Student: What is the target?

Tutor: Epoxyqueuosine reductase QueH from Eubacteriales, or possibly one domain of it. The site spans a strand, the loop after it and neighboring helices.

Student: Here is the target sequence: MSANLSKRRYDQELSRLIEGLGGSRPLLYLHSCCGPCSSAILAYLAPFFQITVYFDNPNISPRAEYDKRLFYQQKVIDALPEEYDIQLATGLYDPTRFQQAVAGYTHLGEGSERCFHCYAFRMRAAAEAAKKAGADYFASTLSISPYKNAEKINAIGESIGEQLGIAHLPNDFKKKAGYQKSIAFCKAEGIYRQSYCGCPYSYREWQERLAAQAEAGRE

And the starting minibinder, our first running best: MTKFERFRRLYDKFKESGVPIELKDDGVEIHTKILEYSEDLTEENIDEALDLLEELMRRNGVEPD

A model of the two together, with the target as the first chain:
Amino acid sequence: MSANLSKRRYDQELSRLIEGLGGSRPLLYLHSCCGPCSSAILAYLAPFFQITVYFDNPNISPRAEYDKRLFYQQKVIDALPEEYDIQLATGLYDPTRFQQAVAGYTHLGEGSERCFHCYAFRMRAAAEAAKKAGADYFASTLSISPYKNAEKINAIGESIGEQLGIAHLPNDFKKKAGYQKSIAFCKAEGIYRQSYCGCPYSYREWQERLAAQAEAGRE
Amino acid sequence: MTKFERFRRLYDKFKESGVPIELKDDGVEIHTKILEYSEDLTEENIDEALDLLEELMRRNGVEPD
């Protein structure tokens, strides 16, 4: 259908939705992949939505790294104005959920179909949690990354939302210098910024790159 | 039923409930301790592990019994 080709501007759809709220603050369940990713997004959305940050990232290993990232997610929330009353929620940490979601794709590199299966599984979990909590909307911080396709992320979210009967909030959080603002926030507040996405496959790939750089530096 | 068996049954009940776990106040600290204990339950930690798990379940509307 020609109506859906190349014309959607998800950030503008979000802006128009916000303009139409008329002072209400609907409940938004926002999946957050990490504290830094959420920082500028929360500052942008919290005036207009009652936000629960949903930190359910079973892809992160080991558990000590998951604990560290959860701790800093709370620190990001604590650094925002108290009157926004931003809540934090999670599922119980269970890496087998992640392993099942990416089974058959583990040989692929970062940014591949492996990562899309990981994103879809986490977005579905956030939508299910949002539904149980009686939220009006769900979304994910994933579109803040310059390396992630906002059109695909929104399509996944809309499909999940139709299946579960909860609205996906359209978004493209890389717009309006979102990434740069999140970096500045983290520097100002002393927020941990991780060096890899958090999953064991991305950790191995990161370590291989470090080893390759060390070998090239010798020759 | 042993305390260890009770912990595992309650942990599975909480996980399977699918309820989003709200982490108000000291909730992050409680949640982290529960995860640490769940990986290595001992005679020394089992009483605290159960107390914390039941507390977090009740805060989130999941009755332990």

Tutor: Every structure and binding effect here is computed, not measured. Mutations are always in the binder, and the residues they touch are the target's.

Student: Take phenylalanine in place of Val19, aspartate in place of Glu22 and methionine in place of Leu35. Val19 grazes Thr90 and Lys132, Glu22 grazes Leu88 and Ala89, and Leu35 rests against Arg63, Tyr66 and Tyr93.

Tutor: The variant is predicted to be strongly deleterious. It has no reliable placement, and no single mutation can be blamed.

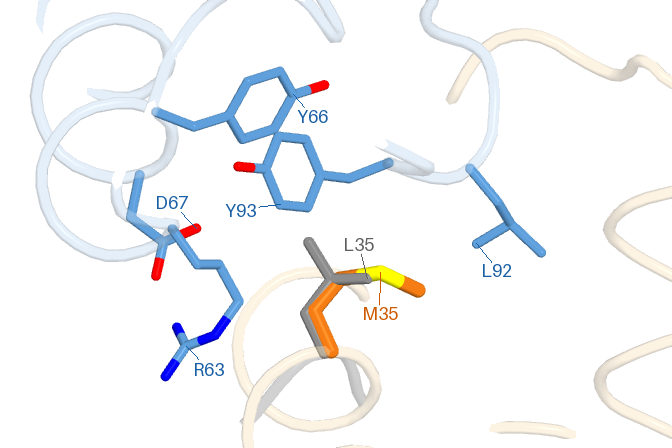
Methionine in place of Leu35, overlaid on the earlier pose near Arg63, Tyr66 and Tyr93, with old side chains gray, new ones orange and target residues blue. In every panel, a dashed line is a polar contact in that particular model; the text counts only contacts that most of the models share.

Student: What about threonine in place of His31, which leans on Thr90 from the binder's second helix?

Tutor: It underperforms badly in silico. Thr31 makes no lasting contact, probably because it is too short.

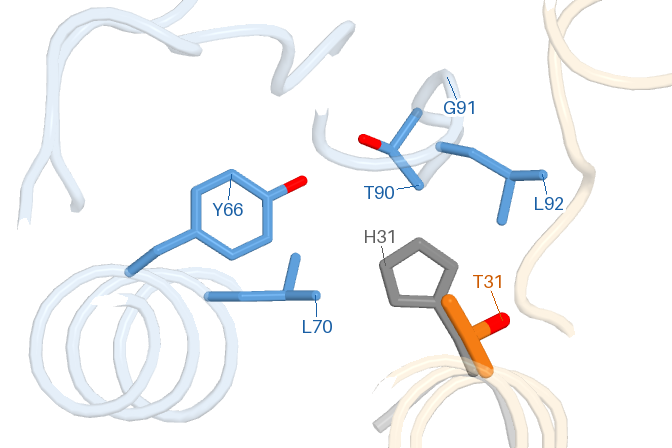
Threonine in place of His31, near Thr90 and Leu92.

Student: Lys15, in the first helix, lies against Leu92 and forms a salt bridge with Asp94. And phenylalanine in place of it?

Tutor: That is far less likely to bind, by the model, with no dependable pose. A bulky ring may fit poorly beside Asp94.

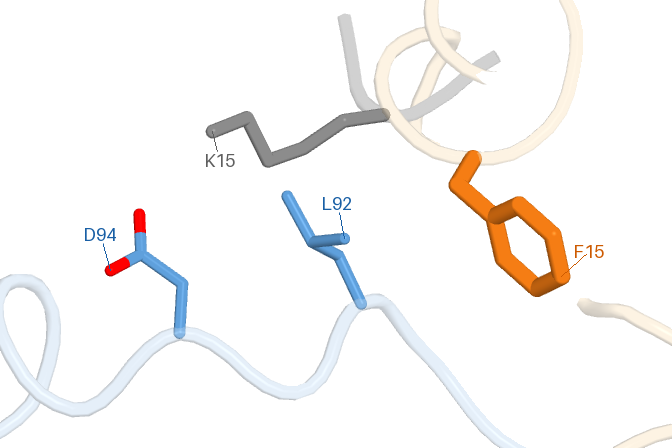
Phenylalanine in place of Lys15, beside Leu92 and Asp94.

Student: Consider aspartate in place of Val19, tyrosine in place of Ile21 and tryptophan in place of Leu23. In the binder's loop, Ile21 covers Thr90 through Leu92, while Leu23 meets Leu70, Leu88 and Thr90. Their backbones hydrogen-bond to those of Thr90 and Leu88, respectively.

Tutor: This variant is far inferior by the score and cannot be placed confidently. Large rings might disrupt that strand-like pairing, though the aspartate could also matter.

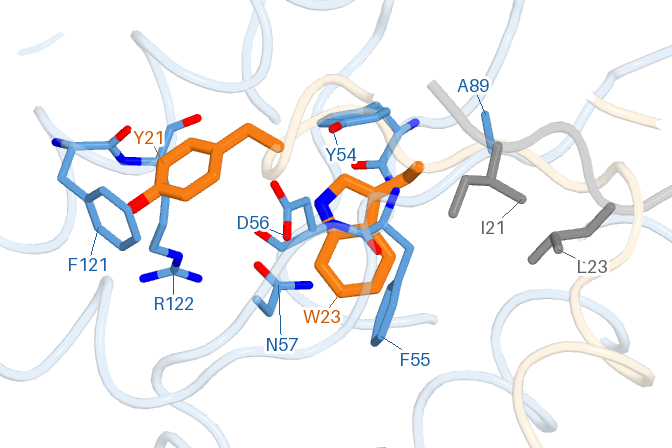
Tryptophan and tyrosine in place of Leu23 and Ile21, overlaid on the earlier pose near Tyr54 and Ala89.

Student: And aspartate in place of Glu36, which only brushes Arg63?

Tutor: It is predicted to be highly deleterious, leaving the pose uncertain. The faint contact does not explain this, although aspartate generally suits helices less well.

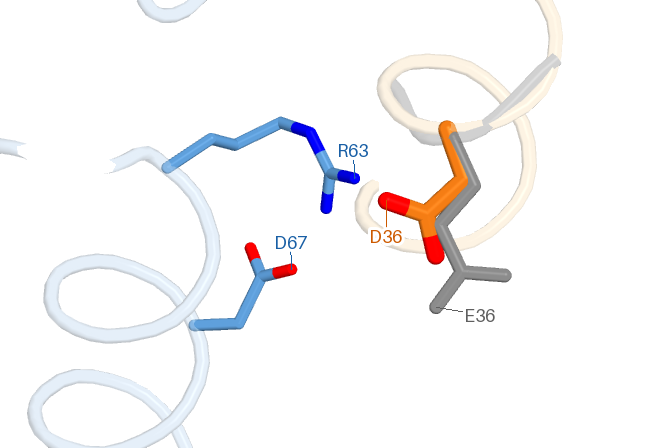
Aspartate in place of Glu36, overlaid on the earlier pose near Arg63 and Asp67.

Student: How about phenylalanine in place of His31, the neighbor of Thr90?

Tutor: It underperforms in silico. Phe31 reaches Tyr66, Leu70, Thr90 and Leu92, but binder Lys15 no longer rests on Asp94, nor Leu35 on Tyr66. Histidine's smaller, polar ring may fit better.

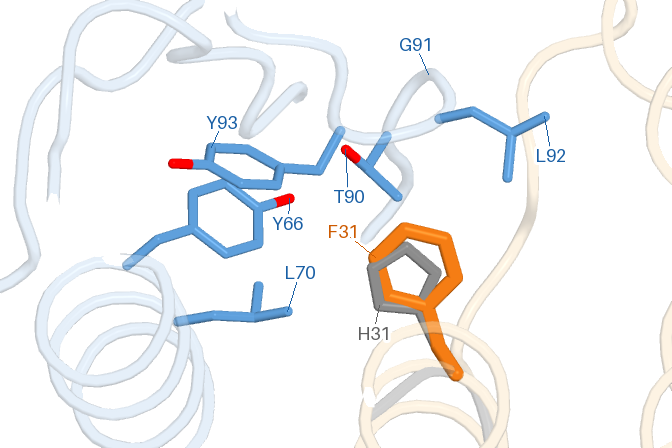
Phenylalanine in place of His31, among Tyr66, Leu70, Thr90 and Leu92.

Student: Suppose we put phenylalanine in place of Leu35, against Arg63, Tyr66 and Tyr93.

Tutor: The variant is much less likely to bind, by the model. No convincing pose emerges, perhaps because this space suits leucine's shape.

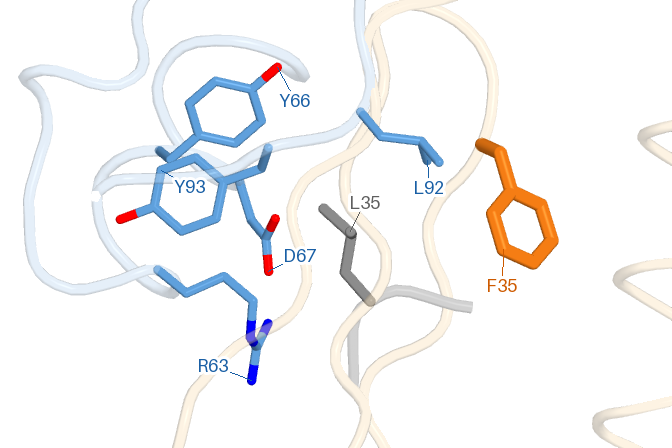
Phenylalanine in place of Leu35, overlaid on the earlier pose near Arg63, Tyr66 and Tyr93.

Student: What of glutamate in place of both Tyr11 and Pro20, with tyrosine in place of Phe14? Tyr11 and Phe14 touch Leu92, and Pro20 nestles against Tyr29, Tyr54 and Ala129.

Tutor: Together they are predicted to be severely deleterious, with no trustworthy pose. Charges on these largely nonpolar patches are a plausible cause.

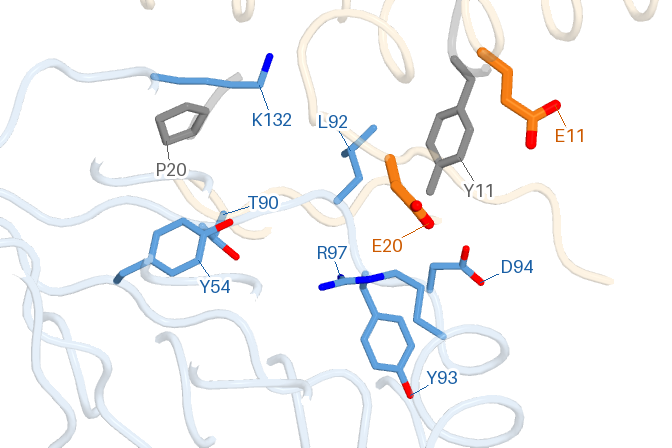
Glutamates in place of Pro20 and Tyr11, overlaid on the earlier pose near Tyr54 and Leu92.

Student: Take tryptophan in place of Pro20, phenylalanine in place of Glu22 and glutamate in place of Leu35. The originals sit by Tyr54, Ala89 and Tyr66, respectively.

Tutor: This is greatly inferior by the score, and its placement is unresolved. Crowding in the loop or a buried charge could each contribute.

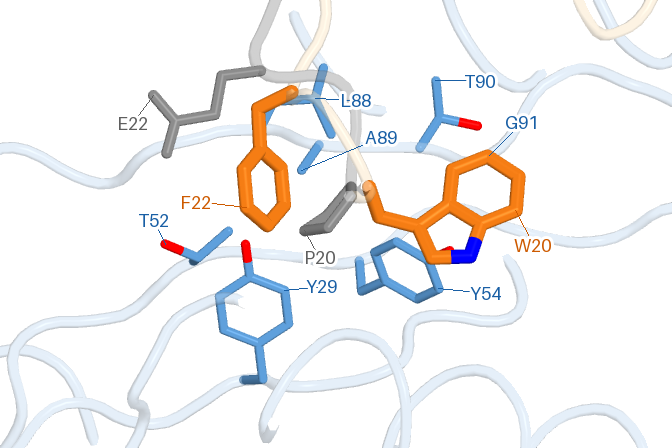
Tryptophan and phenylalanine in place of Pro20 and Glu22, overlaid on the earlier pose near Tyr29, Tyr54 and Ala89.

Student: And isoleucine in place of Leu23, which touches Leu70, Leu88 and Thr90?

Tutor: It underperforms by a wide margin in silico. Ile23 keeps the backbone bond to Leu88 but loses Leu70, and contacts shift along the binder's second helix. Branching nearer the backbone probably shortens its reach.

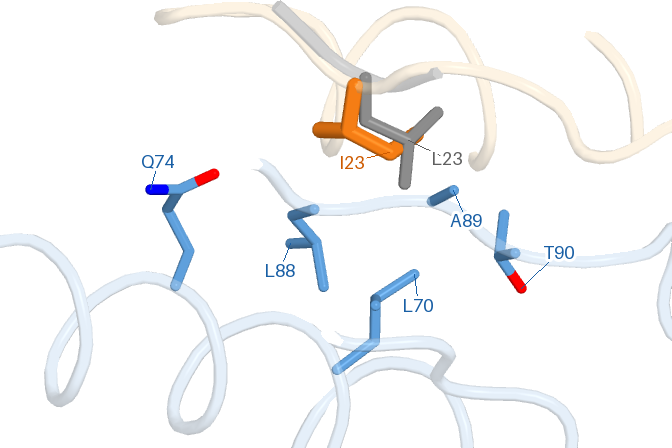
Isoleucine in place of Leu23, near Leu70, Leu88 and Thr90.

Student: The backbone of Ser17 hydrogen-bonds to Lys132. What does arginine in place of Ser17 do?

Tutor: By the model, the variant is far less likely to bind. Arg17 brings a positive charge close to Lys132, suggesting repulsion.

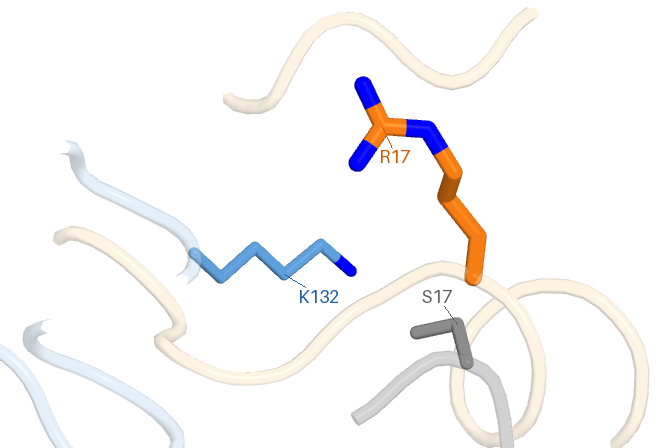
Arginine in place of Ser17, beside Lys132.

Student: How about methionine in place of Ser17, leucine in place of Gly18 and glutamine in place of Val19? All border Lys132.

Tutor: The combination is predicted to be strongly deleterious and yields no settled pose. Losing glycine's flexibility might strain the turn, but that mutation is not isolated.

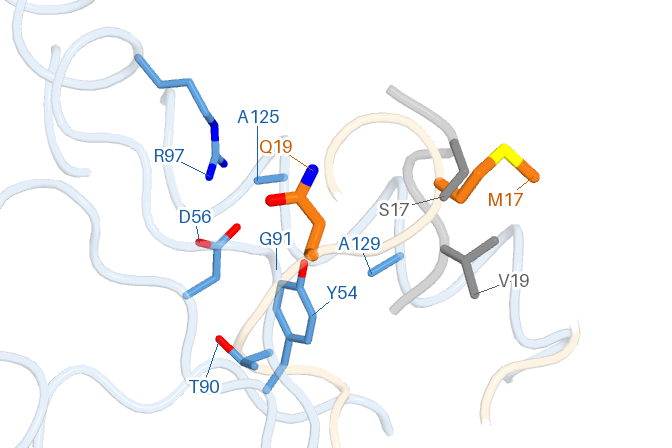
Glutamine and methionine in place of Val19 and Ser17, overlaid on the earlier pose near Tyr54, Thr90 and Ala129.

Student: And tyrosine in place of Val28, which touches Leu70 from the second helix?

Tutor: It outperforms in silico and becomes the running best. Tyr28 keeps Leu70 and hydrogen-bonds to the backbone of Phe71. That added anchor seems to outweigh binder Thr32 leaving Asp67 and Leu35 leaving Tyr66.

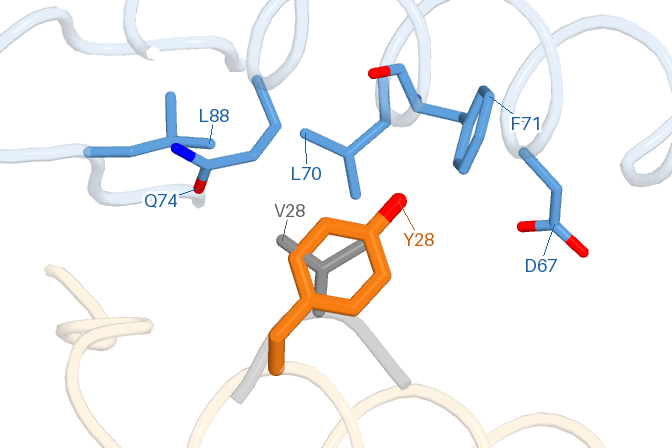
Tyrosine in place of Val28, near Leu70 and Phe71.

Student: Consider leucine in place of both Ile21 and Glu22, with glycine in place of His31. Ile21 touches Thr90 and Leu92, Glu22 skims Leu88 and Ala89, and His31 meets Thr90.

Tutor: The variant is far inferior by the score, with no credible pose. Glycine removes a contacting side chain and tends to loosen helices, though the leucines may share responsibility.

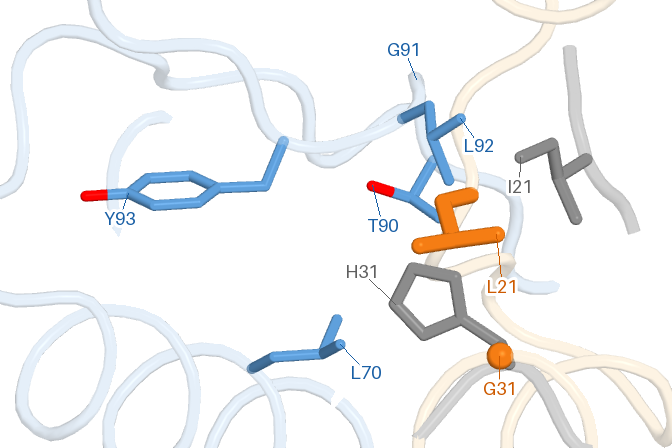
Leucine and glycine in place of Ile21 and His31, overlaid on the earlier pose near Thr90 and Leu92.

Student: What about proline in place of Glu43, a loop residue with no persistent target contact?

Tutor: It is predicted to be neutral and is not kept. Pro43 also stays clear of the target, which probably explains the indifference.

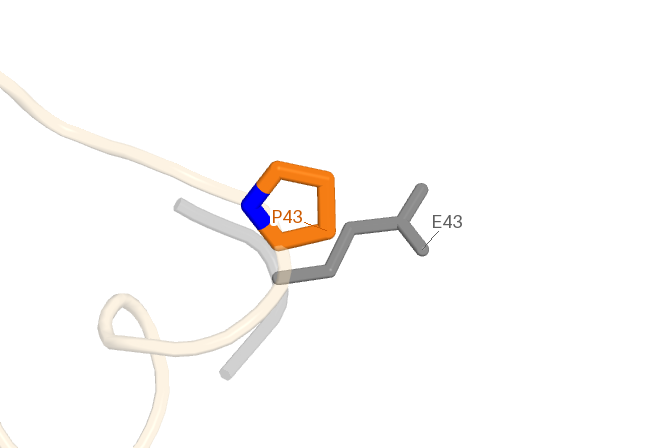
Proline in place of Glu43, with no target residue close enough to draw.

Student: Take lysine in place of Asp12, leucine in place of Phe14 and alanine in place of Lys15. Asp12 has no regular partner, Phe14 and Lys15 touch Leu92, and Lys15 pairs with Asp94.

Tutor: This variant is superior by the score, and all three mutations join the running best. Lys12 stays off the target, Leu14 keeps Leu92, and Ala15 touches Leu92 and Asp94 without the salt bridge. Binder Tyr11 gains a hydrogen bond to the backbone of Tyr93, and Leu35 regains Tyr66. Smaller side chains may let the helix settle better, but no mutation earns the credit alone.

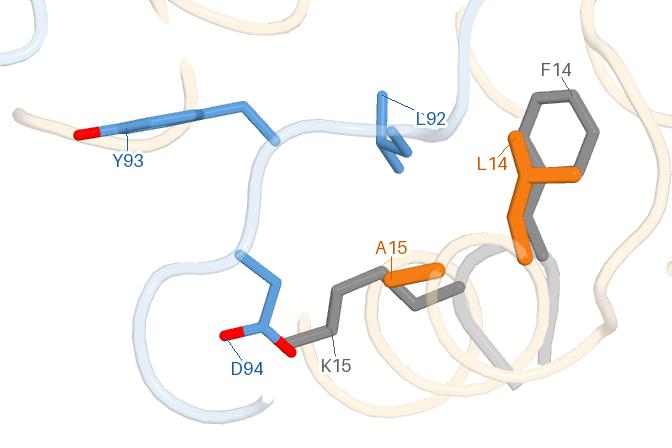
Alanine and leucine in place of Lys15 and Phe14, near Leu92, Tyr93 and Asp94.

Student: And isoleucine in place of Glu22, at the edge of Leu88 and Ala89?

Tutor: It performs about the same in silico, so Glu22 stays. Ile22 only brushes Tyr29, Gln87, Leu88 and Ala89, apparently too lightly to matter.

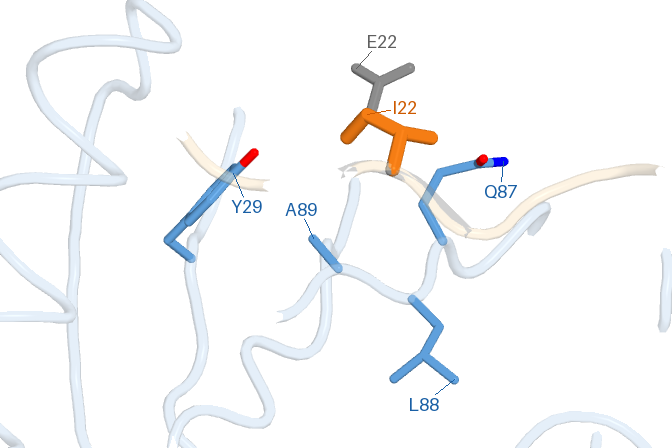
Isoleucine in place of Glu22, near Tyr29, Gln87, Leu88 and Ala89.

Student: Which design is best overall?

Tutor: The one carrying Lys12, Leu14, Ala15 and Tyr28, which outperforms the start in silico with a confidently predicted interface: MTKFERFRRLYKKLAESGVPIELKDDGYEIHTKILEYSEDLTEENIDEALDLLEELMRRNGVEPD

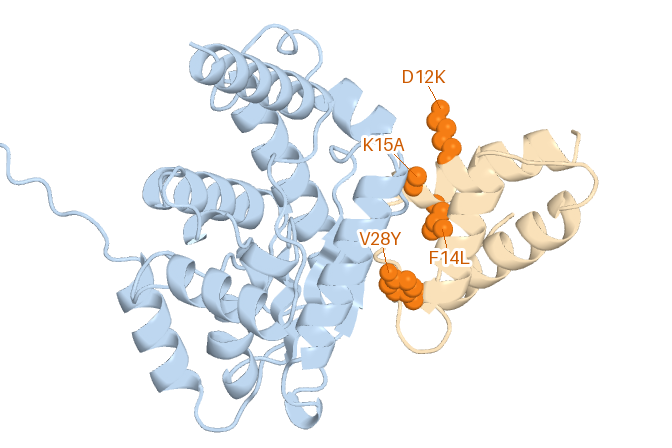
The whole final complex, with the target pale blue, the binder pale orange and changed side chains as orange spheres.

Student: So what does this target want from a binder?

Tutor: The predictions favor a loop whose backbone pairs with target Leu88 and Thr90, with binder Pro20, Ile21 and Leu23 supplying compact nonpolar surfaces. Around target Leu92, they favor Tyr11 with leucine at 14 and alanine at 15, as a set. In the second helix, they favor a tyrosine at 28 that reaches the backbone of target Phe71, histidine at 31 and leucine at 35. Binder Glu39 holds a salt bridge with Arg63, though its value is untested.

They disfavor positive charge at binder position 17, phenylalanine at 15, 31 or 35, and even the modest changes of isoleucine at 23, threonine at 31 or aspartate at 36.